Client: The target is phosphoglycerate mutase from Flavobacterium.

Target sequence: MKNIIFLLIINFCFASLVHSQNNVNSKDFSKEKTITKIILVRHAEKEKDGTKNPALSIEGEERAKKLAFMLNDFSIDRLYATPYLRTQKTLGVISDKKKIEITNYDARDVEFAKNIVKKEQGKTIVIAGHSNTIPALVNQFIGSYKYKELSEEEYGKLWIITFVNNELVDCSLFNY

Starting binder: GEEEEEMEKEEEEIVEELLQLIAELTFVAILLANPGGLSEEEVAELREIYEYLRLAVILTYNFYRAMNS

Backbone model:
Amino acid sequence: MKNIIFLLIINFCFASLVHSQNNVNSKDFSKEKTITKIILVRHAEKEKDGTKNPALSIEGEERAKKLAFMLNDFSIDRLYATPYLRTQKTLGVISDKKKIEITNYDARDVEFAKNIVKKEQGKTIVIAGHSNTIPALVNQFIGSYKYKELSEEEYGKLWIITFVNNELVDCSLFNY
Amino acid sequence: GEEEEEMEKEEEEIVEELLQLIAELTFVAILLANPGGLSEEEVAELREIYEYLRLAVILTYNFYRAMNS
Repeated sequence: MKNIIFLLIINFCFASLVHSQNNVNSKDFSKEKTITKIILVRHAEKEKDGTKNPALSIEGEERAKKLAFMLNDFSIDRLYATPYLRTQKTLGVISDKKKIEITNYDARDVEFAKNIVKKEQGKTIVIAGHSNTIPALVNQFIGSYKYKELSEEEYGKLWIITFVNNELVDCSLFNY
Repeated sequence: GEEEEEMEKEEEEIVEELLQLIAELTFVAILLANPGGLSEEEVAELREIYEYLRLAVILTYNFYRAMNS
């Protein structure tokens, strides 16, 4: 039996102590507002070729173009996708047009939602994932269980989440 | 082909990870159900670990399903 649980408990205790020490009585007298926007999408329609890592179908390629057109006037700073062809290709038109490389992320990362708001503070980012992982990630950003999994047939949902000074102020859902 | 075999190995590794997370979650749940001897602070810390593991189980399971969808 490995003591993984014991290590998790110890690490959590140390992290709590360090965080508490850094909680000095300081007010942020800055009047600047830092606006962070996180745009989340499920991958576009996939090719039905029986493989585990299909690329986009013709319909999916058209949807990727629609996404890029909709977001054309945004100043996009970062693109994130899971390491699958369908999620990568969904952001591919944006990536090529705006010359932004797609950064892989791990949908299993419990800390991703918390860390990304701070890491990408003041920026606009796009995150592509899957019918079940994207609504779950939205729920993590908003801190409540509001959105259910998308059905297999549901494409074209787009969330925009806005943070000001790392605090949630809005979450909107669109269709494209 | 070899690509499908490599993805099947990755799938097996995800299942193993999921089972390990469930075991850890179960262990923490048992401690929280029988907290005698633990301080309020220690119980609060265990609750945070519990929620971490619960989310990790959910995310890992969702990832496993996404591999097959």

Consultant: Every structure and change in binding discussed here is predicted rather than measured.

Client: What happens with L55Y, L59Y and A66N in the binder's second helix, plus S69Q at its tail?

Consultant: That step ranks far worse, so the starting design stays. Originally, binder Leu55 and Leu59 rest against target Val110, while the backbones of Ala66 and Ser69 hydrogen-bond to target Arg86. The larger replacements may crowd these sites, but the variant cannot be placed reliably, and no single swap can be blamed.

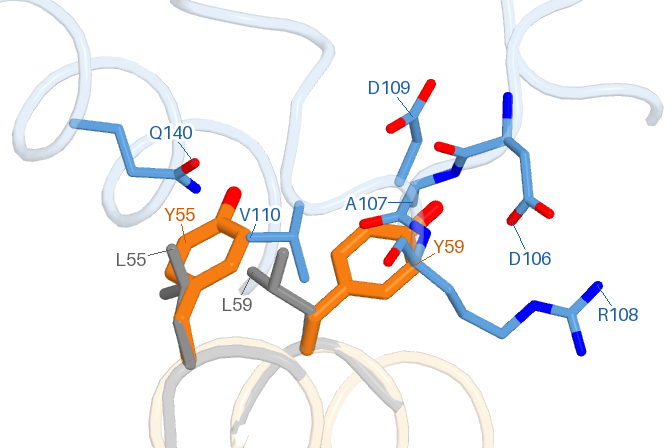
L55Y and L59Y overlaid on the earlier pose near Arg108, Val110 and Gln140, with old side chains gray, new ones orange and target residues blue. These views use one predicted model apiece and draw its polar contacts as dashes; the text counts only contacts that most of the models share.

Client: How about N62Y and F63W in the second helix?

Consultant: The pair is expected to enhance affinity and joins the running best. Binder Tyr62 keeps the backbone hydrogen bond to target Asn132, adds packing there and on Thr133 and Ala136, and hydrogen-bonds to Glu149. Where Phe63 touched target Tyr84 and Arg108, Trp63 also reaches Thr82, Pro83, Ala107 and His130. The larger rings probably bury more surface, although contacts with target Ile5 and Cys13 disappear.

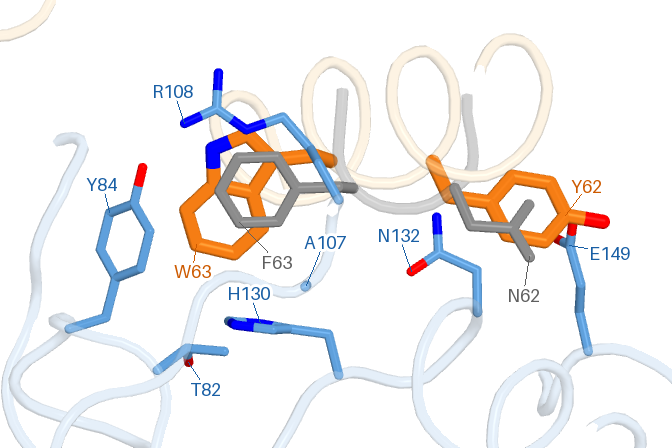
N62Y and F63W beside target Tyr84, Arg108, Asn132 and Glu149.

Client: And R65Y, further along that helix?

Consultant: It is predicted to bind more weakly, so Arg65 stays. Arginine forms a salt bridge with target Glu149, whereas tyrosine only grazes Asn132. Binder Tyr62 also loses its packing against Glu149. That acidic spot seems to prefer a positive partner.

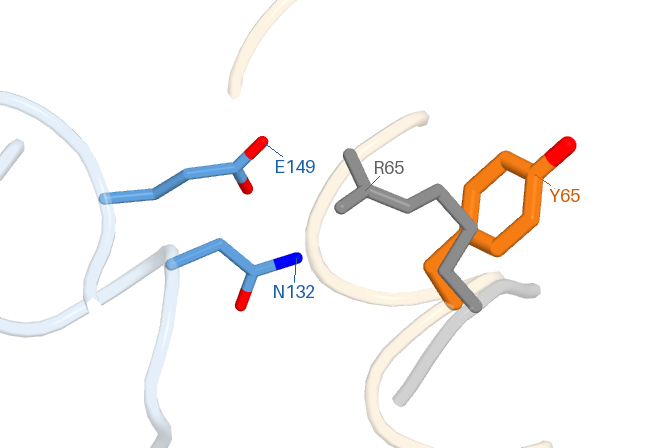
R65Y with target Asn132 and Glu149.

Client: What does E45H do, early in the second helix?

Consultant: The ranking hardly moves, and the swap is not kept. Neither side chain makes lasting contact with the target, which probably explains the indifference.

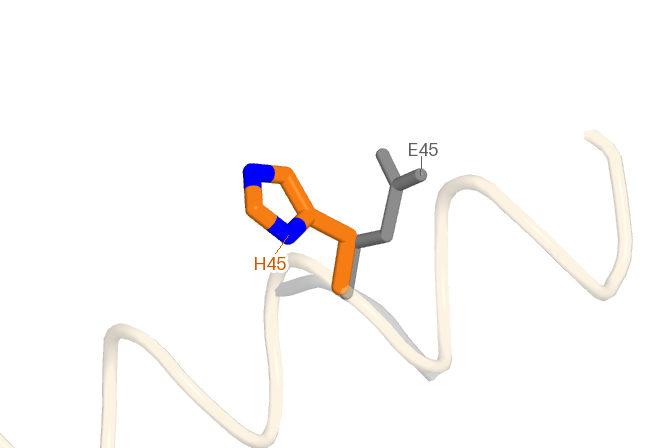
E45H, with the old binder overlaid on the new pose and no target residue close enough to draw.

Client: What about E4L and N68Y, near opposite ends of the binder?

Consultant: Together they are expected to hurt badly, and both are dropped. Binder Glu4 and Asn68 only brush target Lys52, with Glu4 also near Thr51. Greasier side chains may suit this polar patch poorly, but without a dependable pose the cause stays open.

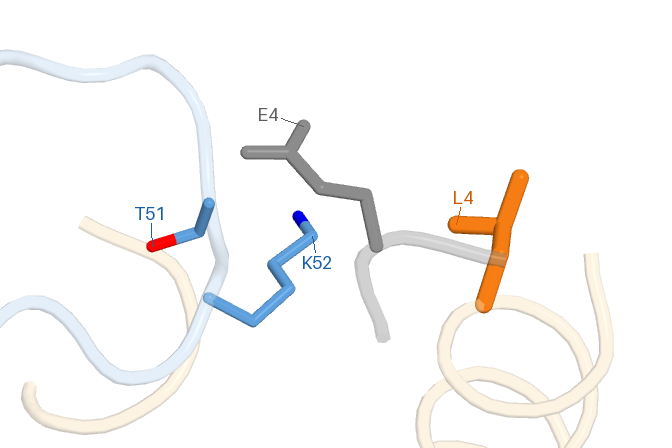
E4L near target Thr51 and Lys52.

Client: How does L59F fare, in the second helix?

Consultant: It ranks worse, so leucine remains. Phenylalanine keeps the packing on target Arg108 and Val110 and adds Gln140, but the binder shifts: its Leu55 loses Gln140, and its Tyr62 stops packing against Glu149. In this design the ring seems to fit at its neighbors' expense.

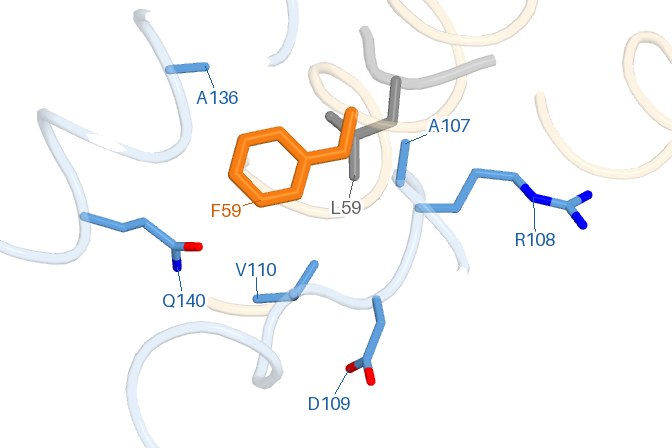
L59F among target Arg108, Val110 and Gln140.

Client: And W63E, one turn along?

Consultant: This is expected to be a weaker binder, and Trp63 stays. Glutamate hydrogen-bonds to target Tyr84 and still touches Arg108, but gives up Thr82, Pro83, Ala107 and His130 as the pose moves. The polar bond apparently cannot replace the broad ring.

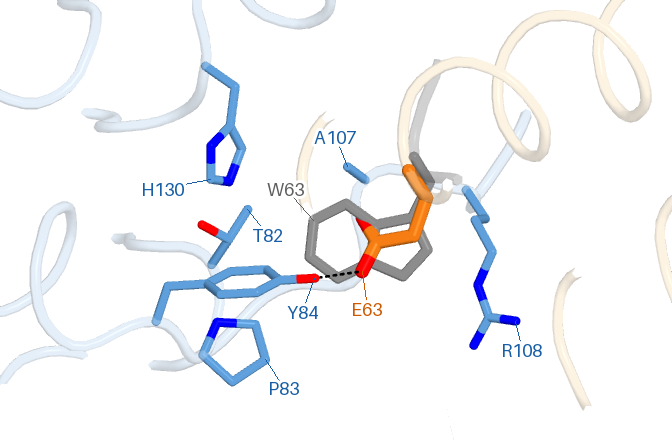
W63E with target Thr82, Tyr84, Arg108 and His130.

Client: What comes of S69D at the tail?

Consultant: It is predicted to bind more tightly and becomes the running best. Serine used its backbone to bond with target Lys46 and Arg86. Aspartate keeps the Arg86 bond, forms a salt bridge with Arg42, hydrogen-bonds to His43 and Ser131, and lies against His130. A carboxylate plausibly suits this cluster of positive charges and hydrogen-bond donors.

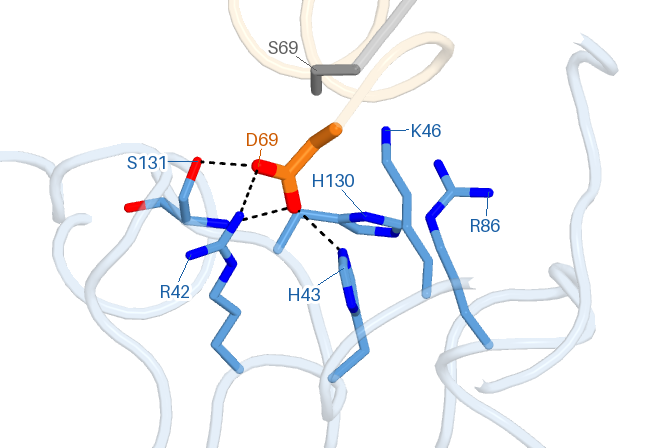
S69D among target Arg42, His43, Arg86 and Ser131.

Client: Suppose E17Y, E42Q, W63N and D69N come together, across both helices and the tail?

Consultant: Predicted binding is much weaker, and none is kept. The step removes the charges that pair binder Glu17 with target Arg108 and binder Asp69 with target Arg42, along with the Trp63 ring. Glu42 had no stable partner. Any of those losses could matter, but the variant has no trustworthy pose to inspect.

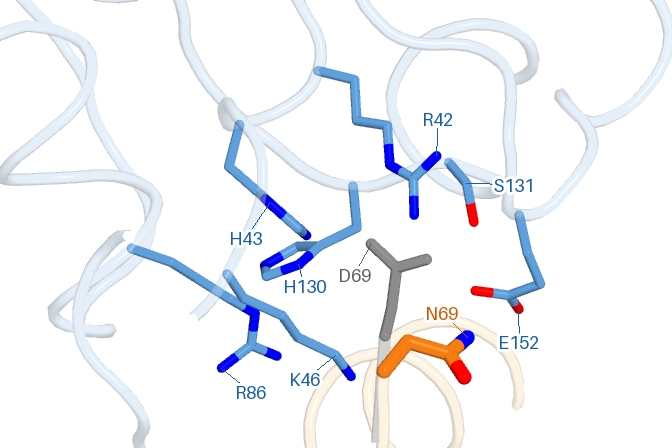
D69N with target Arg42, His43, Arg86 and Ser131.

Client: What about E24Q in the first helix?

Consultant: Expected affinity is about the same, so Glu24 stays. Either residue merely skims target Leu8, and the charge seems to matter little there.

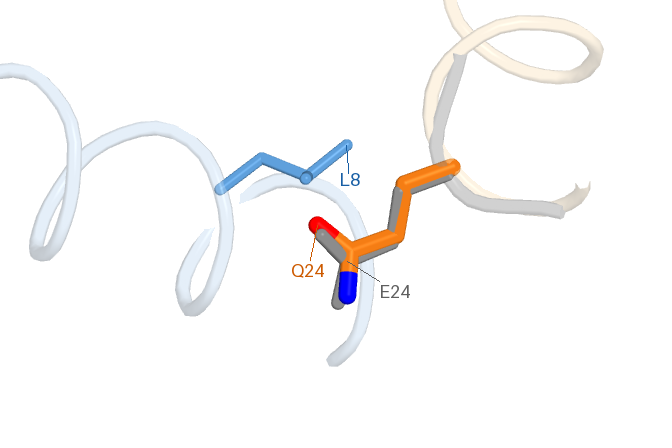
E24Q beside target Leu8.

Client: And W63D, back in the second helix?

Consultant: It is expected to reduce affinity sharply and is discarded. Aspartate gains a salt bridge to target Arg108, but loses tryptophan's packing on Thr82, Pro83, Tyr84 and Ala107 and sits near the negative Asp106. Lost surface and repulsion probably outweigh the new pairing.

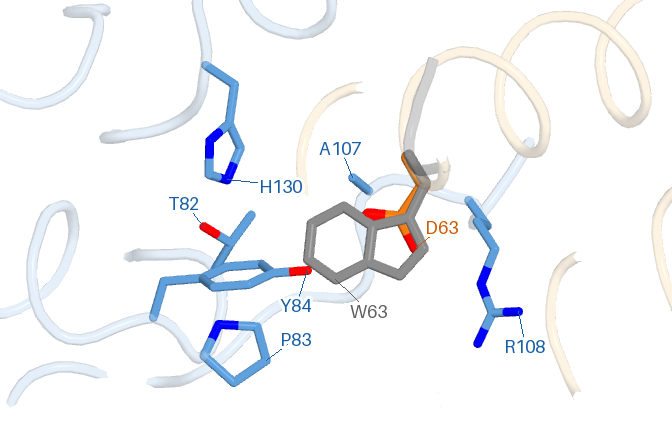
W63D with target Pro83, Tyr84, Ala107 and Arg108.

Client: How do E4D, I14V, V15A and T26R do, all in the first helix?

Consultant: They rank better, and all four enter the running best. Where Glu4 hardly reached target Thr51 and Lys52, Asp4 settles against both and hydrogen-bonds to the Lys52 backbone. Binder Glu8 gains contact with Lys52 too, though some contacts fade, including Trp63's with target Pro83. Position 14 still just brushes target Arg108, and 15 and 26 have no regular partner. Asp4 shows the clearest change, but this step cannot assign credit.

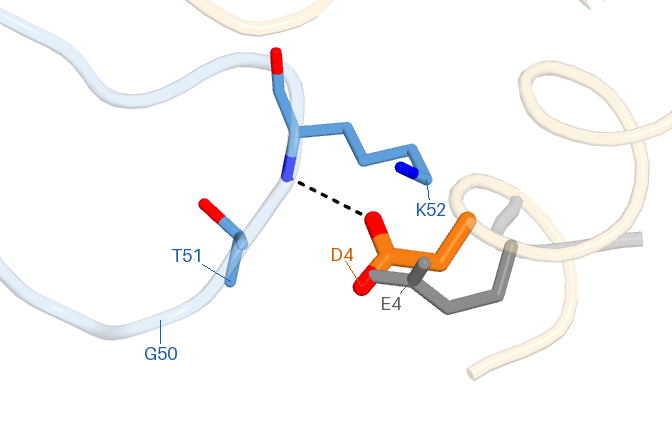
E4D beside target Gly50, Thr51 and Lys52.

Client: What of D4E, with L55R, L59A and W63Q in the second helix?

Consultant: That combination ranks far worse and is set aside. Arg55 trades leucine's contact with target Gln140 for a salt bridge to Glu111. Ala59 loses target Val110, Gln63 holds only Arg108, and the binder shifts. Reduced hydrophobic packing is the likely cost. Glu4 makes the same contacts as Asp4 here, so those do not require aspartate.

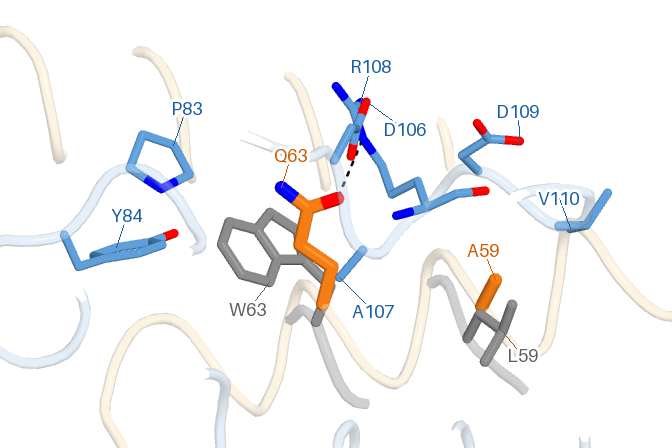
W63Q and L59A near target Tyr84, Arg108 and Val110.

Client: What does L59F do on the present running best?

Consultant: This time it comes out about level, and Leu59 stays. The ring keeps target Arg108 and Val110 and adds Asp109 and Gln140, without the earlier shift. Its effect seems to depend on the surrounding design, and extra contacts need not bring a gain.

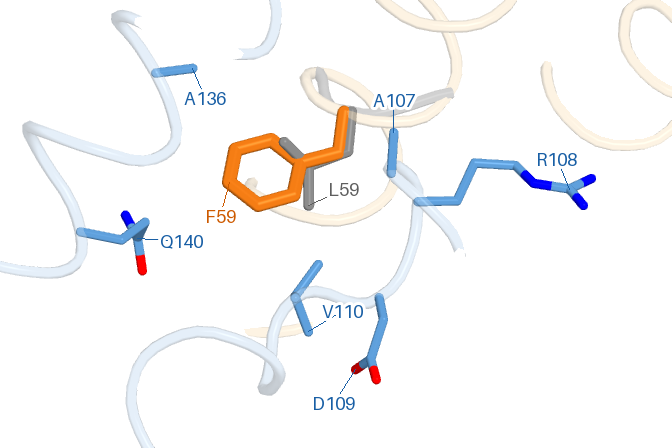
L59F with target Arg108, Asp109, Val110 and Gln140.

Client: And F27R in the first helix with L59E in the second?

Consultant: The result is expected to be a much weaker binder, so neither carries forward. Position 27 has no persistent target contact either way. Glu59 still touches target Val110 and hydrogen-bonds to Gln140, but loses leucine's packing on Arg108. Burying a charge beside valine is a plausible penalty, though that swap is not isolated.

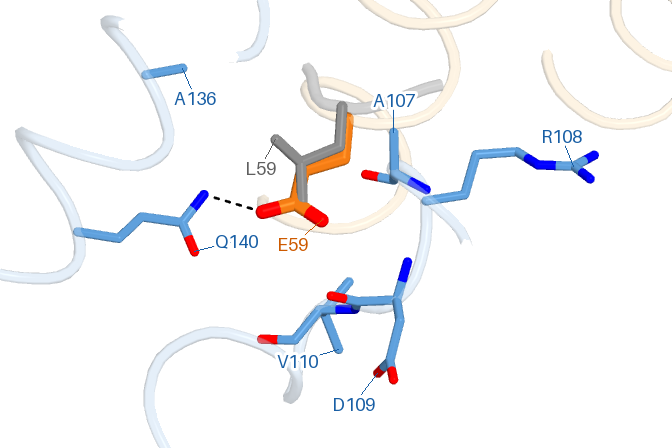
L59E near target Arg108, Val110 and Gln140.

Client: What about I49Q and Y62N in the second helix?

Consultant: Predicted binding is essentially unchanged, and the running best stands. Neither residue at 49 engages the target steadily. Asn62 gives up tyrosine's packing on target Asn132 and Ala136 but keeps the backbone bond to Asn132. This hints that Trp63 supplied more of the earlier paired gain.

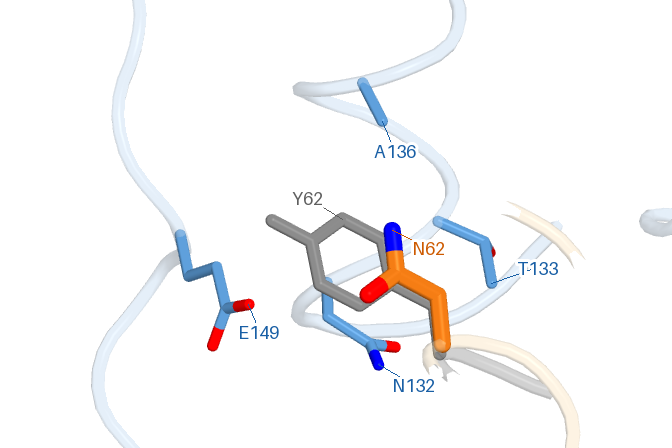
Y62N with target Asn132, Thr133, Ala136 and Glu149.

Client: Which design is best overall?

Consultant: The one carrying E4D, I14V, V15A, T26R, N62Y, F63W and S69D. It ranks far better than the start, and its interface is modelled with confidence.

Its sequence: GEEDEEMEKEEEEVAEELLQLIAELRFVAILLANPGGLSEEEVAELREIYEYLRLAVILTYYWYRAMND

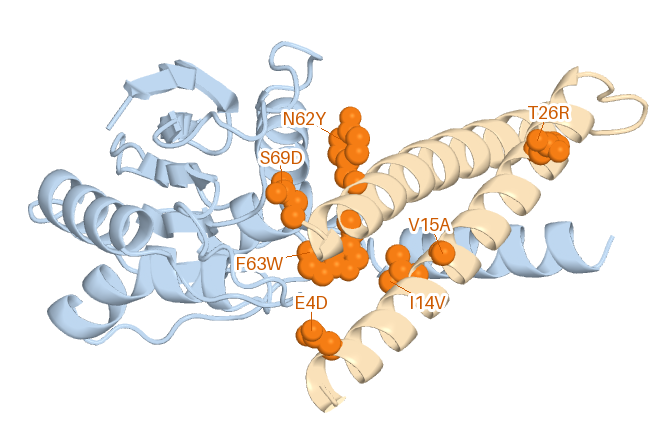
The final complex, with the target pale blue, the binder pale orange and side chains changed from the start as orange spheres.

Client: So what does this target want from a binder?

Consultant: The predictions favor an interface carried by the second helix and tail. Binder position 63 does best with a broad aromatic, tryptophan, against target Tyr84, Ala107 and Arg108. Leucines suit 55 and 59 beside target Val110. Arginine at 65 pairs with target Glu149, and aspartate at 69 fits among target Arg42, His43 and Ser131. Position 62 appears to accept tyrosine or asparagine. In the first helix, acidic residues at 4, 8 and 11 meet target Lys52, and Glu17 pairs with Arg108, though their separate contributions are unknown.

The predictions disfavor acids at 63 and tyrosine at 65, and offer no reward for phenylalanine at 59. Combined swaps also suggest caution about shrinking 59, or putting a charge or tyrosine at 55 or 59.